The starting design was an antibody Fv directed at a glutaredoxin from Thermodesulfobacteriota.

Target sequence: MSKMIIYGKPTCPHTRRALEAYPDAEFVDVLMSAEDLNKMLELSGGKRRIPVIVEDGNVTIGYNRGS

Starting design: VH: QVQLQESGAEVMKPGASVKISCKATGYTNDKNPMEWVKQRPGHGLEWIGEIFPGSGKTYYNEKFKGKATFTADTSSNTAYMQLSSLTSEDSAVYYCAREDEGHEYWGQGTTLTVSS VL: DIELTQSPATLSVTPGDSVSLSCRASQSVDDSLHWYQQKSHESPRLLIKYASTRVSGIPSRFSGSGSGTDFTLSINSVETEDFGMYFCQQDYDGPITFGGGTKLEIK

Computed backbone of the complex, before any changes:
């Protein structure tokens, strides 16, 4: 079963839009844990732009704004 | 290419309600929201909120809760914004906008004038 | 809510001048700051996304810079079609907010 994880914060409009697009994804709120924030940064190569979306090892940084 | 066509200008009395439409033509992805924005001279642009047409889920700027109500009709690719209990502060141009596949589209704007 | 403050309110220039428009955020928005142009009687148009990335089709005389709280839109050699309003917009956190705008007008 393909597993998608969305790192972000609930008050971010782009995180909200990603969660609406992928309602079955696991959500990780990076404001609740320094460990989870560091894990996100490790995945994004140090980029702090959210959401960071991971699916089957593929990492996408950001949602809805042009890529 | 997506085009957003809004309904025509409205002149309304205080206390009334109005419903502004925004029809999308061309292919659209119902996982992306329709955004609504208010523009008044001297107050700039204000984000009112958004609706996800596929699910019908809505998110409002707290400033507009109770004022604006969003609906959508997916069979006609049309989103609606109803503004209730109109006052002169509601006189503005109202835009719909959405992002689709990396492009951002805006309606032409709907001018609302509320006068006694 | 994140407040965006633009300055100056009005910028009067002659075609060919180079200009810079400022946008300051009340708290960090990282690079989630975008620039719009709005000409008279038109809808807003996205120029720059994520502080510095020009949208496809936008002339290279437009550029953006900054991160965190201080952002700049630069127009190198203003052309007559550039006159109008410029807004910054953040979508980092909370409700989406816009700056009050800078009017670019002919001197």
């Amino acid at each position: 079963m393909s597993k998608m994880i969305i790192y972000g914060k609930p008050t971010c409009p782009h995180t909200r839009r990603a969660l609406e697009a992928y309602p079955d994804a696991e959500f990780v709120d990076v404001l609740m844990s320094a460990e989870d924030l560091n894990k996100m940064l490790e995945l994004s190569g140090g980029k702090r732009r959210i959401p960071v979306i991971v699916e089957d090892g593929n990492v996408t940084i950001g949602y809805n704004r042009g890529s | 290419q997506v085009q957003l066509q809004e309904s025509g200008a409205e002149v309304m009395k205080p206390g009334a309600s109005v419903k502004i439409s925004c029809k999308a033509t061309g292919y659209t992805n119902d996982k992306n929201p329709m955004e609504w924005v208010k523009q008044r001279p001297g107050h700039g642009l204000e984000w009112i909120g958004e609706i996800f047409p596929g699910s019908g889920k809505t998110y409002y700027n707290e400033k507009f809760k109770g004022k604006a109500t969003f609906t959508a009709d997916t069979s006609s690719n049309t989103a609606y914004m109803q503004l209730s209990s109109l006052t002169s502060e509601d006189s503005a141009v109202y835009y719909c906008a959405r992002e689709d596949e990396g492009h951002e589209y805006w309606g032409q704007g709907t001018t609302l004038t509320v006068s006694s | 809510d994140i407040e965006l403050t633009q300055s100056p309110a009005t910028l009067s220039v002659t075609p060919g001048d180079s200009v810079s428009l400022s946008c300051r955020a009340s708290q960090s928005v990282d690079d989630s700051l975008h620039w719009y142009q709005q000409k008279s009687h038109e809808s807003p148009r996205l120029l720059i996304k994520y502080a510095s990335t020009r949208v496809s089709g936008i002339p290279s005389r437009f550029s953006g810079s900054g991160s965190g709280t201080d952002f700049t839109l630069s127009i190198n050699s203003v052309e007559t079609e550039d006159f109008g309003m410029y807004f910054c917009q953040q979508d980092y956190d909370g409700p989406i907010t816009f700056g009050g705008g800078t009017k670019l007008e002919i001197k």

Binder residues are labelled heavy or light, and all others belong to the target. Numbering runs sequentially along each chain, without an antibody scheme.

The heavy chain lay against a target helix, with heavy Glu35 and Glu50 pairing with its arginines and heavy Lys57 and Tyr59 holding target Glu20. The light chain's third loop followed the target from Lys9 to His14, and both chains gathered around target Arg65. Every structure and outcome here reflects a computational prediction, and none was measured at the bench. Each mutant was built on the best design so far, the incumbent.

## Mutant 1

Heavy lysine 57 to arginine with light tyrosine 92 to phenylalanine left the prediction about level. Arginine preserved the salt bridge to Glu20, while phenylalanine, lacking a hydroxyl, lost the hydrogen bond to Lys9 at no evident overall cost. The starting design remained the incumbent.

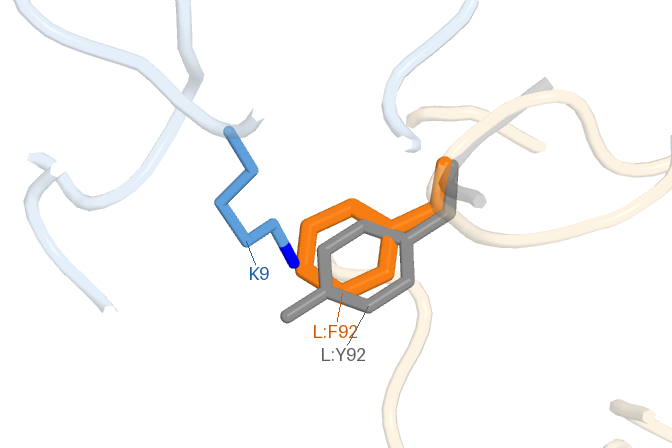
Light tyrosine 92 to phenylalanine beside Lys9, with the old side chain gray, the new one orange and target residues blue. Each close-up shows one of several predicted models, with close polar atoms joined by dashes; only those that persist from model to model count as bonds in the text.

## Mutant 2

Light tyrosine 92 to valine and light aspartate 93 to asparagine made no appreciable difference and were not kept. Both positions let go of Lys9, suggesting that those contacts were dispensable here, while asparagine maintained the hydrogen bond to Thr11.

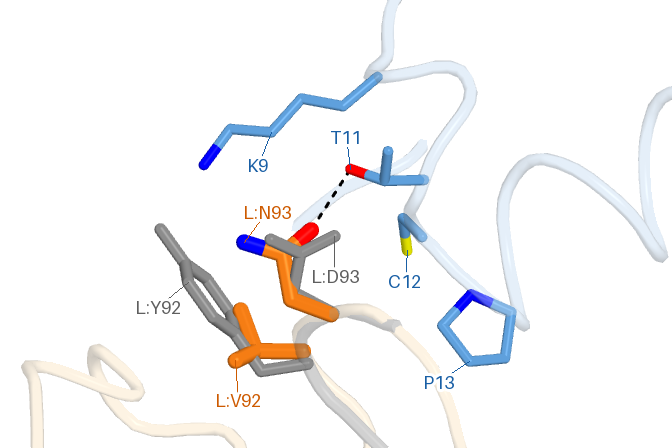
Light aspartate 93 to asparagine and light tyrosine 92 to valine near Lys9 and Thr11.

## Mutant 3

With heavy tyrosine 59 to tryptophan, the modelled interface held steady and the incumbent stayed. The larger ring still rested against Arg16 but gave up the hydrogen bond to Glu20, which therefore seemed inessential.

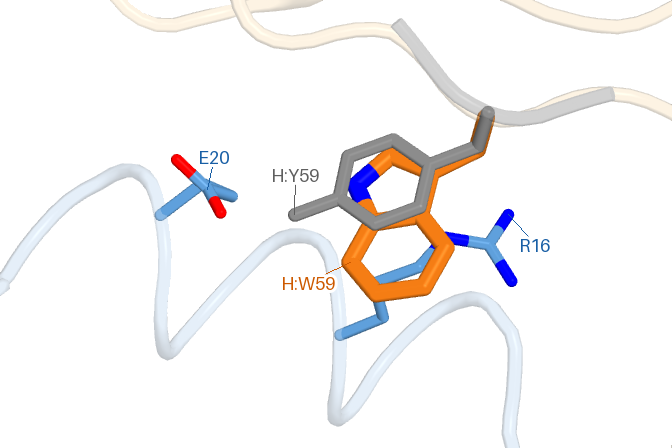
Heavy tyrosine 59 to tryptophan beside Arg16 and Glu20.

## Mutant 4

Light glycine 94 to aspartate came out ahead in the prediction and became the incumbent. The backbone hydrogen bond to Thr11 survived, and the new side chain met Pro13 and formed a salt bridge with Arg16. Light His34 also gained a hydrogen bond to Arg65. This lone substitution probably helped by placing a negative charge within reach of an arginine.

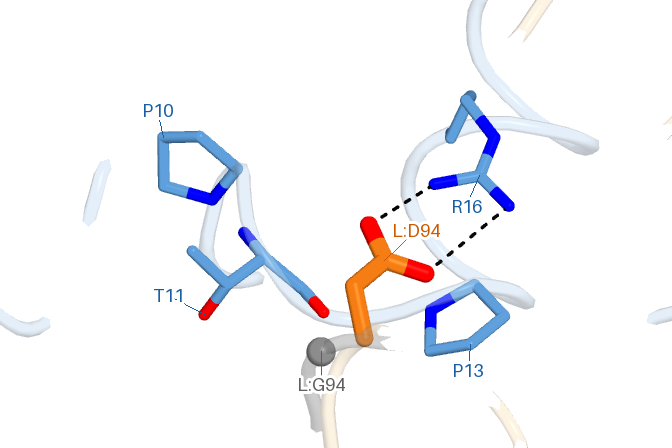
Light glycine 94 to aspartate among Thr11, Pro13 and Arg16.

## Mutant 5

Heavy phenylalanine 52 to leucine, light aspartate 31 to alanine and light aspartate 93 to tyrosine came together, and the modelled interface deteriorated. Removing the acids cost salt bridges to Arg49 and Lys9, and leucine no longer lay against Arg17. Glu20 also lost several polar links to the heavy chain. The blame could not be divided, and all three were dropped.

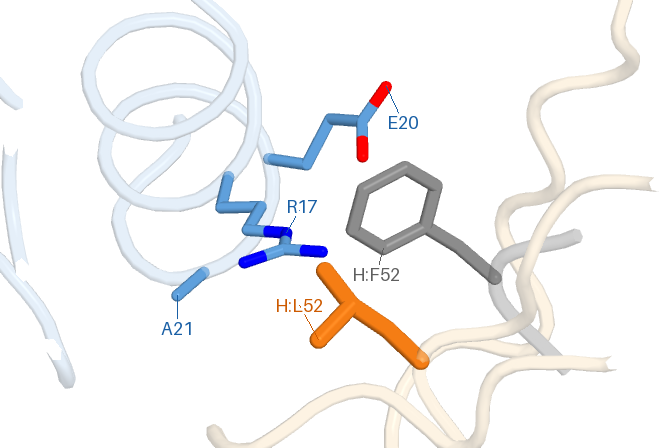
Heavy phenylalanine 52 to leucine near Arg17, Glu20 and Ala21.

## Mutant 6

Light tyrosine 50 to histidine plus light tyrosine 92 to aspartate roughly tied with the incumbent, which stayed. Histidine lay against Arg49 and Arg65 as tyrosine had. Aspartate added a salt bridge to Lys9, a reminder that a new charge pair need not bring a net gain.

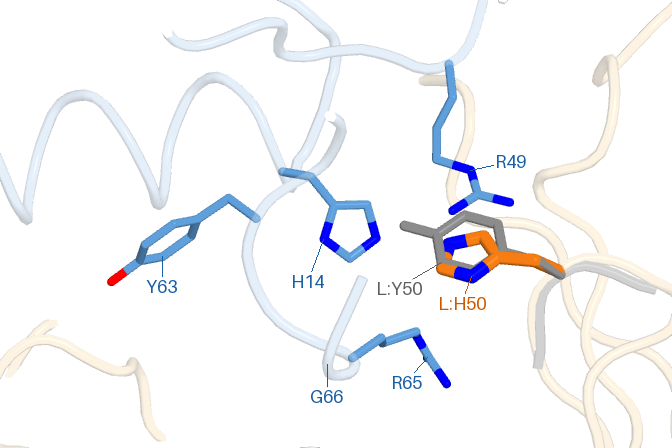
Light tyrosine 50 to histidine near Arg49, Arg65 and Gly66.

## Mutant 7

The prediction hardly moved for light tyrosine 92 to serine, and the substitution was not kept. Both side chains only grazed the stretch from Lys9 to Pro13, so the ring apparently had little to lose.

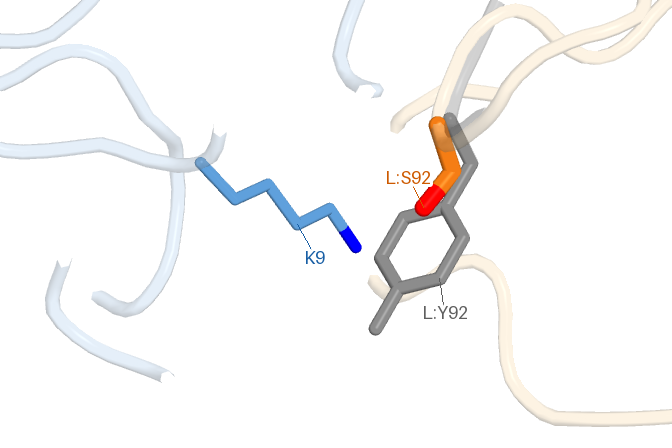
Light tyrosine 92 to serine beside Lys9.

## Mutant 8

Light tyrosine 50 to phenylalanine with light aspartate 94 to serine was expected to be a weaker binder and was set aside. Phenylalanine kept the ring's contacts and added His14, but serine offered Arg16 only a hydrogen bond in place of a salt bridge. Heavy Glu50 also lost its bridge to Arg17. Given mutant 4, the missing aspartate was the likelier cause.

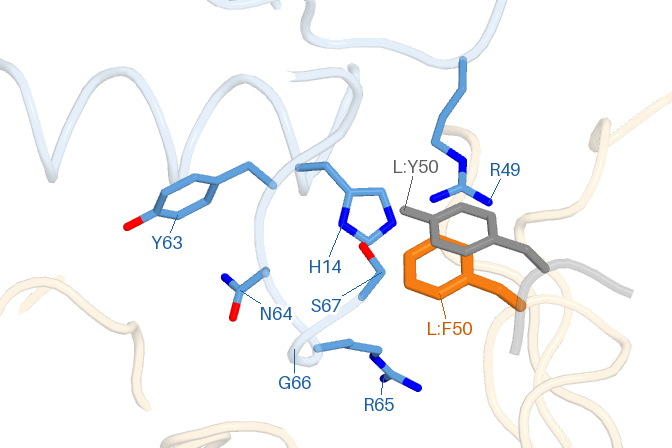
Light tyrosine 50 to phenylalanine among His14, Arg49 and Arg65.

## Mutant 9

Light tyrosine 50 to tryptophan came out about even, leaving the incumbent in place. The broader ring reached His14 as well as Arg49 and Arg65, suggesting room for extra bulk but little reward for it.

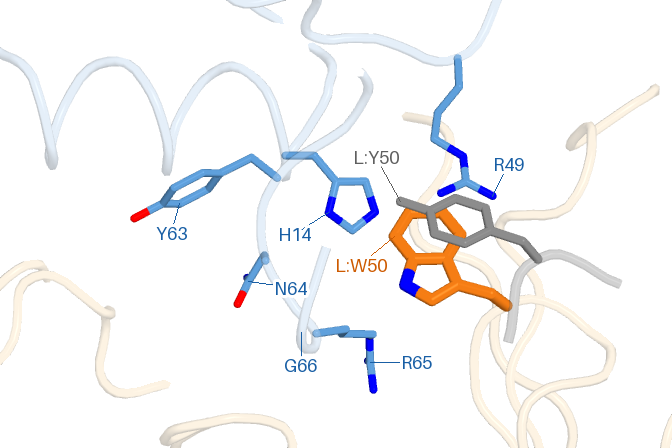
Light tyrosine 50 to tryptophan among His14, Arg49 and Arg65.

## Mutant 10

Heavy lysine 57 to histidine, heavy tyrosine 59 to aspartate and light aspartate 30 to glutamate fell behind in the prediction and were discarded. The new aspartate paired with Arg16 and the glutamate reached Arg48, but Glu20 lost both a salt bridge and a hydrogen bond. Those losses may have outweighed the gains.

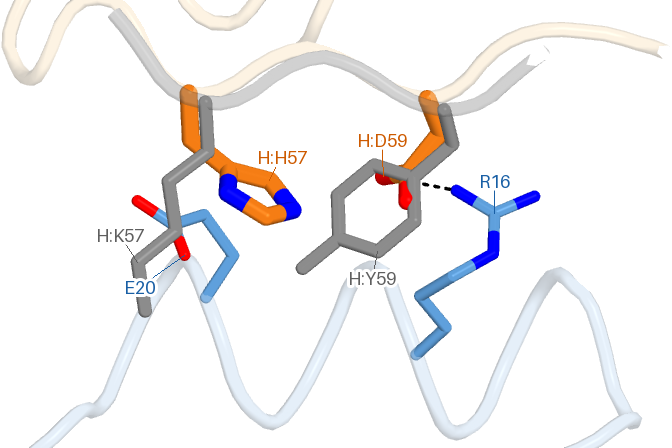
Heavy tyrosine 59 to aspartate and heavy lysine 57 to histidine beside Arg16 and Glu20.

## Mutant 11

After heavy asparagine 32 to tyrosine, heavy phenylalanine 52 to tyrosine and heavy tyrosine 59 to arginine, the modelled interface deteriorated. Heavy Tyr32 settled against target Tyr63 and Asn64, and heavy Tyr52 kept the old ring's contacts. The arginine, however, lost the bond to Glu20 and brought positive charge close to Arg16 and Arg17, making repulsion a plausible explanation. The incumbent stood.

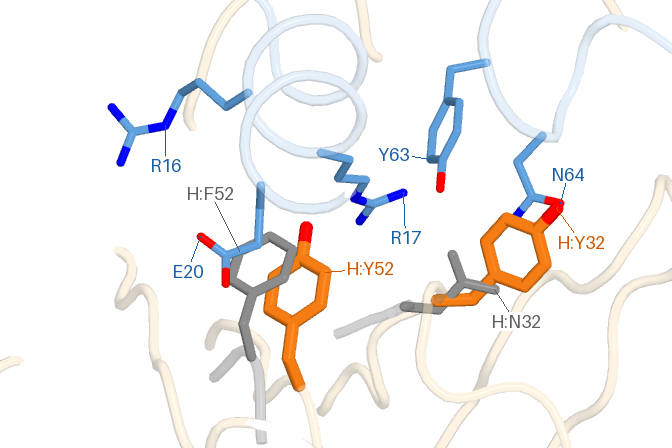
Heavy phenylalanine 52 and heavy asparagine 32, each changed to tyrosine, with Arg17, Glu20, Tyr63 and Asn64.

## Mutant 12

With heavy phenylalanine 52 to tyrosine, light aspartate 30 to tyrosine and light tyrosine 50 to histidine, the modelled interface improved, and all three entered the incumbent. Light Tyr30 leaned on Arg48, which aspartate had scarcely reached. Light His50 hydrogen-bonded to the backbone of Arg65 and Gly66, although light His34 and light Lys49 lost their bonds to Arg65. Heavy Tyr52 kept the same partners. The histidine had made no such bonds in mutant 6, so its value may have depended on its neighbours.

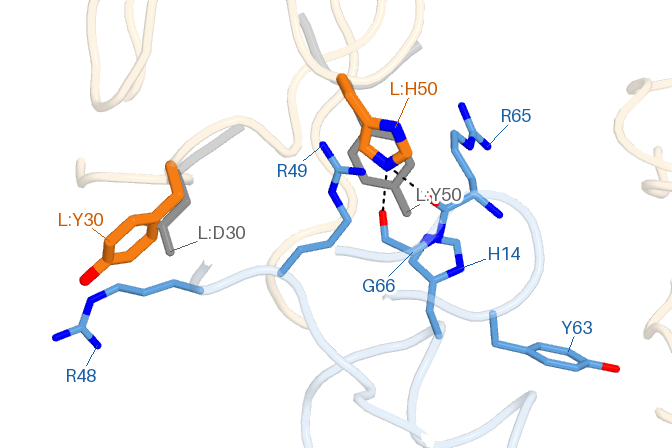
Light tyrosine 50 to histidine and light aspartate 30 to tyrosine with Arg48, Arg49, Arg65 and Gly66.

## Mutant 13

Heavy tyrosine 59 to leucine and light histidine 34 to arginine gave a predicted weaker binder, which was dropped. Leucine stayed against Arg16 but could not hydrogen-bond to Glu20. Target Arg65 lost its contact with light position 34, its salt bridge to heavy Glu104 and hydrogen bonds to light Tyr36 and light His50. A long, positive side chain probably disrupted a site suited to receiving the target's own arginine.

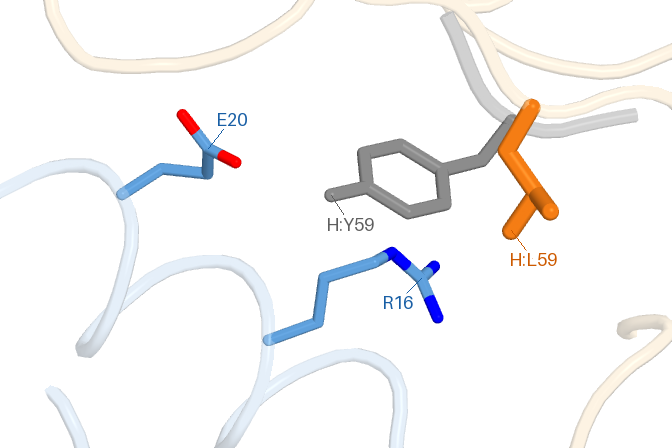
Heavy tyrosine 59 to leucine beside Arg16 and Glu20.

## Mutant 14

Light serine 32 to asparagine with light tyrosine 92 to leucine came out behind in the prediction, so the incumbent held. The small serine had fitted against Ser67 and bonded to its backbone, and asparagine did neither. Leucine still touched Lys9 but without hydrogen bonds. Earlier tolerance at light position 92 pointed toward the serine's loss, though the tyrosine was now more engaged.

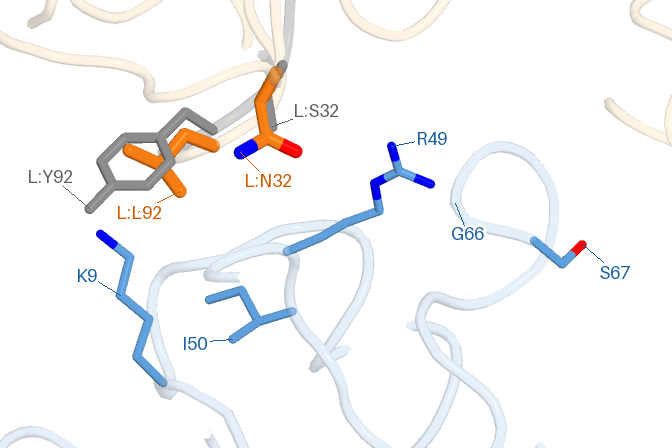
Light tyrosine 92 to leucine and light serine 32 to asparagine near Lys9, Arg49 and Ser67.

## Mutant 15

Light tyrosine 30 to leucine and light histidine 50 to tyrosine made the modelled interface deteriorate, and neither was kept. Leucine still met Arg48, whereas the restored tyrosine lacked histidine's bonds to the backbone of Arg65 and Gly66. This supported a role for those bonds without isolating it.

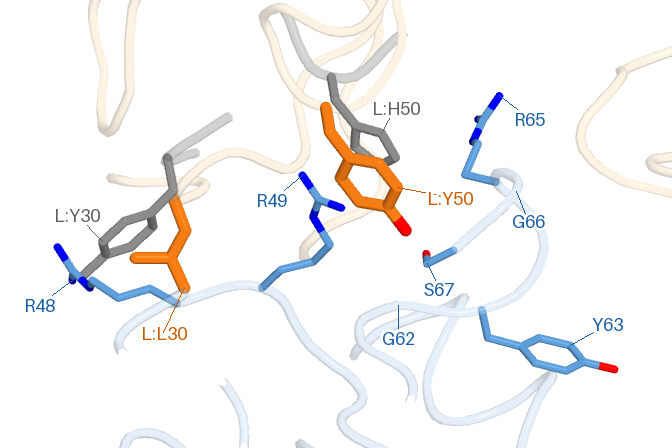
Light histidine 50 to tyrosine and light tyrosine 30 to leucine with Arg48, Arg65 and Gly66.

## Mutant 16

Heavy asparagine 29 to aspartate with heavy glycine 102 to glutamate was expected to be a stronger binder and became the incumbent. Neither position touched the target consistently before or after, so direct contacts did not explain the gain. Elsewhere, heavy Glu99 gained a hydrogen bond to His14 and a salt bridge to Arg17, and the backbone of heavy Glu101 bonded to Asn64. The third heavy loop may have shifted, or the added negative charge may have suited this arginine-rich surface.

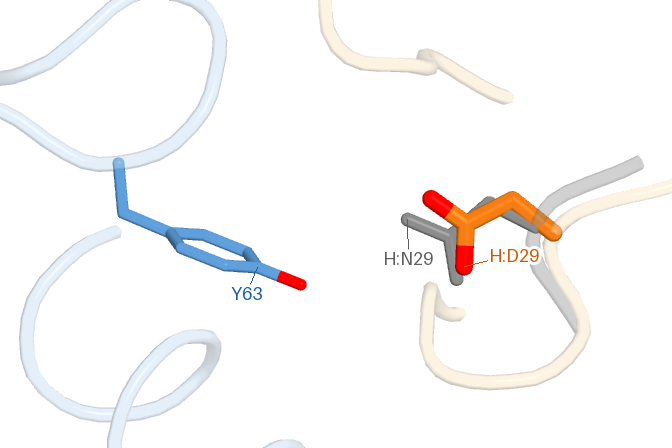
Heavy asparagine 29 to aspartate, shown with Tyr63.

## Mutant 17

Heavy glutamate 35 to isoleucine finished behind in the prediction and was rejected. Glutamate had lain against Arg17 and formed a salt bridge with it, while the nonpolar isoleucine hardly reached it. Heavy Glu99 also lost its bond to His14. As a single substitution, this argued that the charge pair mattered.

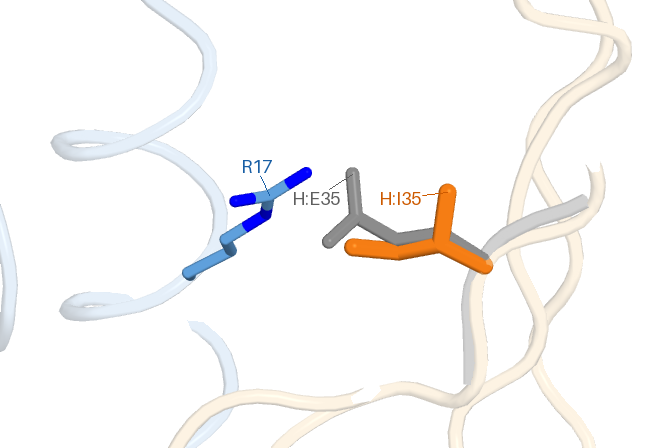
Heavy glutamate 35 to isoleucine beside Arg17.

## What the predictions favored

The best design was mutant 16, far ahead of the start and with a confidently predicted interface. It carried Asp29, Tyr52 and Glu102 in the heavy chain, and Tyr30, His50 and Asp94 in the light.

Final design: VH: QVQLQESGAEVMKPGASVKISCKATGYTDDKNPMEWVKQRPGHGLEWIGEIYPGSGKTYYNEKFKGKATFTADTSSNTAYMQLSSLTSEDSAVYYCAREDEEHEYWGQGTTLTVSS VL: DIELTQSPATLSVTPGDSVSLSCRASQSVYDSLHWYQQKSHESPRLLIKHASTRVSGIPSRFSGSGSGTDFTLSINSVETEDFGMYFCQQDYDDPITFGGGTKLEIK

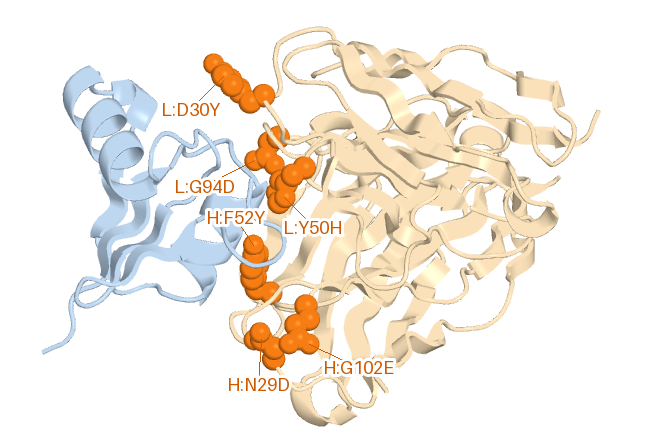
The whole final complex, with the target pale blue, the binder pale orange and side chains that differ from the start as orange spheres.

The predictions favored acids facing target Arg16 and Arg17, most clearly light Asp94 and heavy Glu35, with heavy Glu50 alongside. Aromatic rings at heavy positions 52 and 59 and a positive side chain at heavy 57, facing Glu20, appeared to suit the same helix. Target Arg65 was held by heavy Glu104 and by the light chain's His34, Tyr36, Gln89 and Asp91. Evidence from combined substitutions also favored a small polar residue at light 32, histidine at light 50 for backbone bonding, tyrosine at light 30 against Arg48, an acid at light 31 facing Arg49, and the acidic pair at heavy 29 and 102.

The changes to avoid were removing the acids that faced the helix, adding positive charge beside the target's arginines, and stripping Glu20 of several polar partners at once. Extra bulk alone at heavy 59 or light 50 brought no predicted benefit, and neither did varying light 92.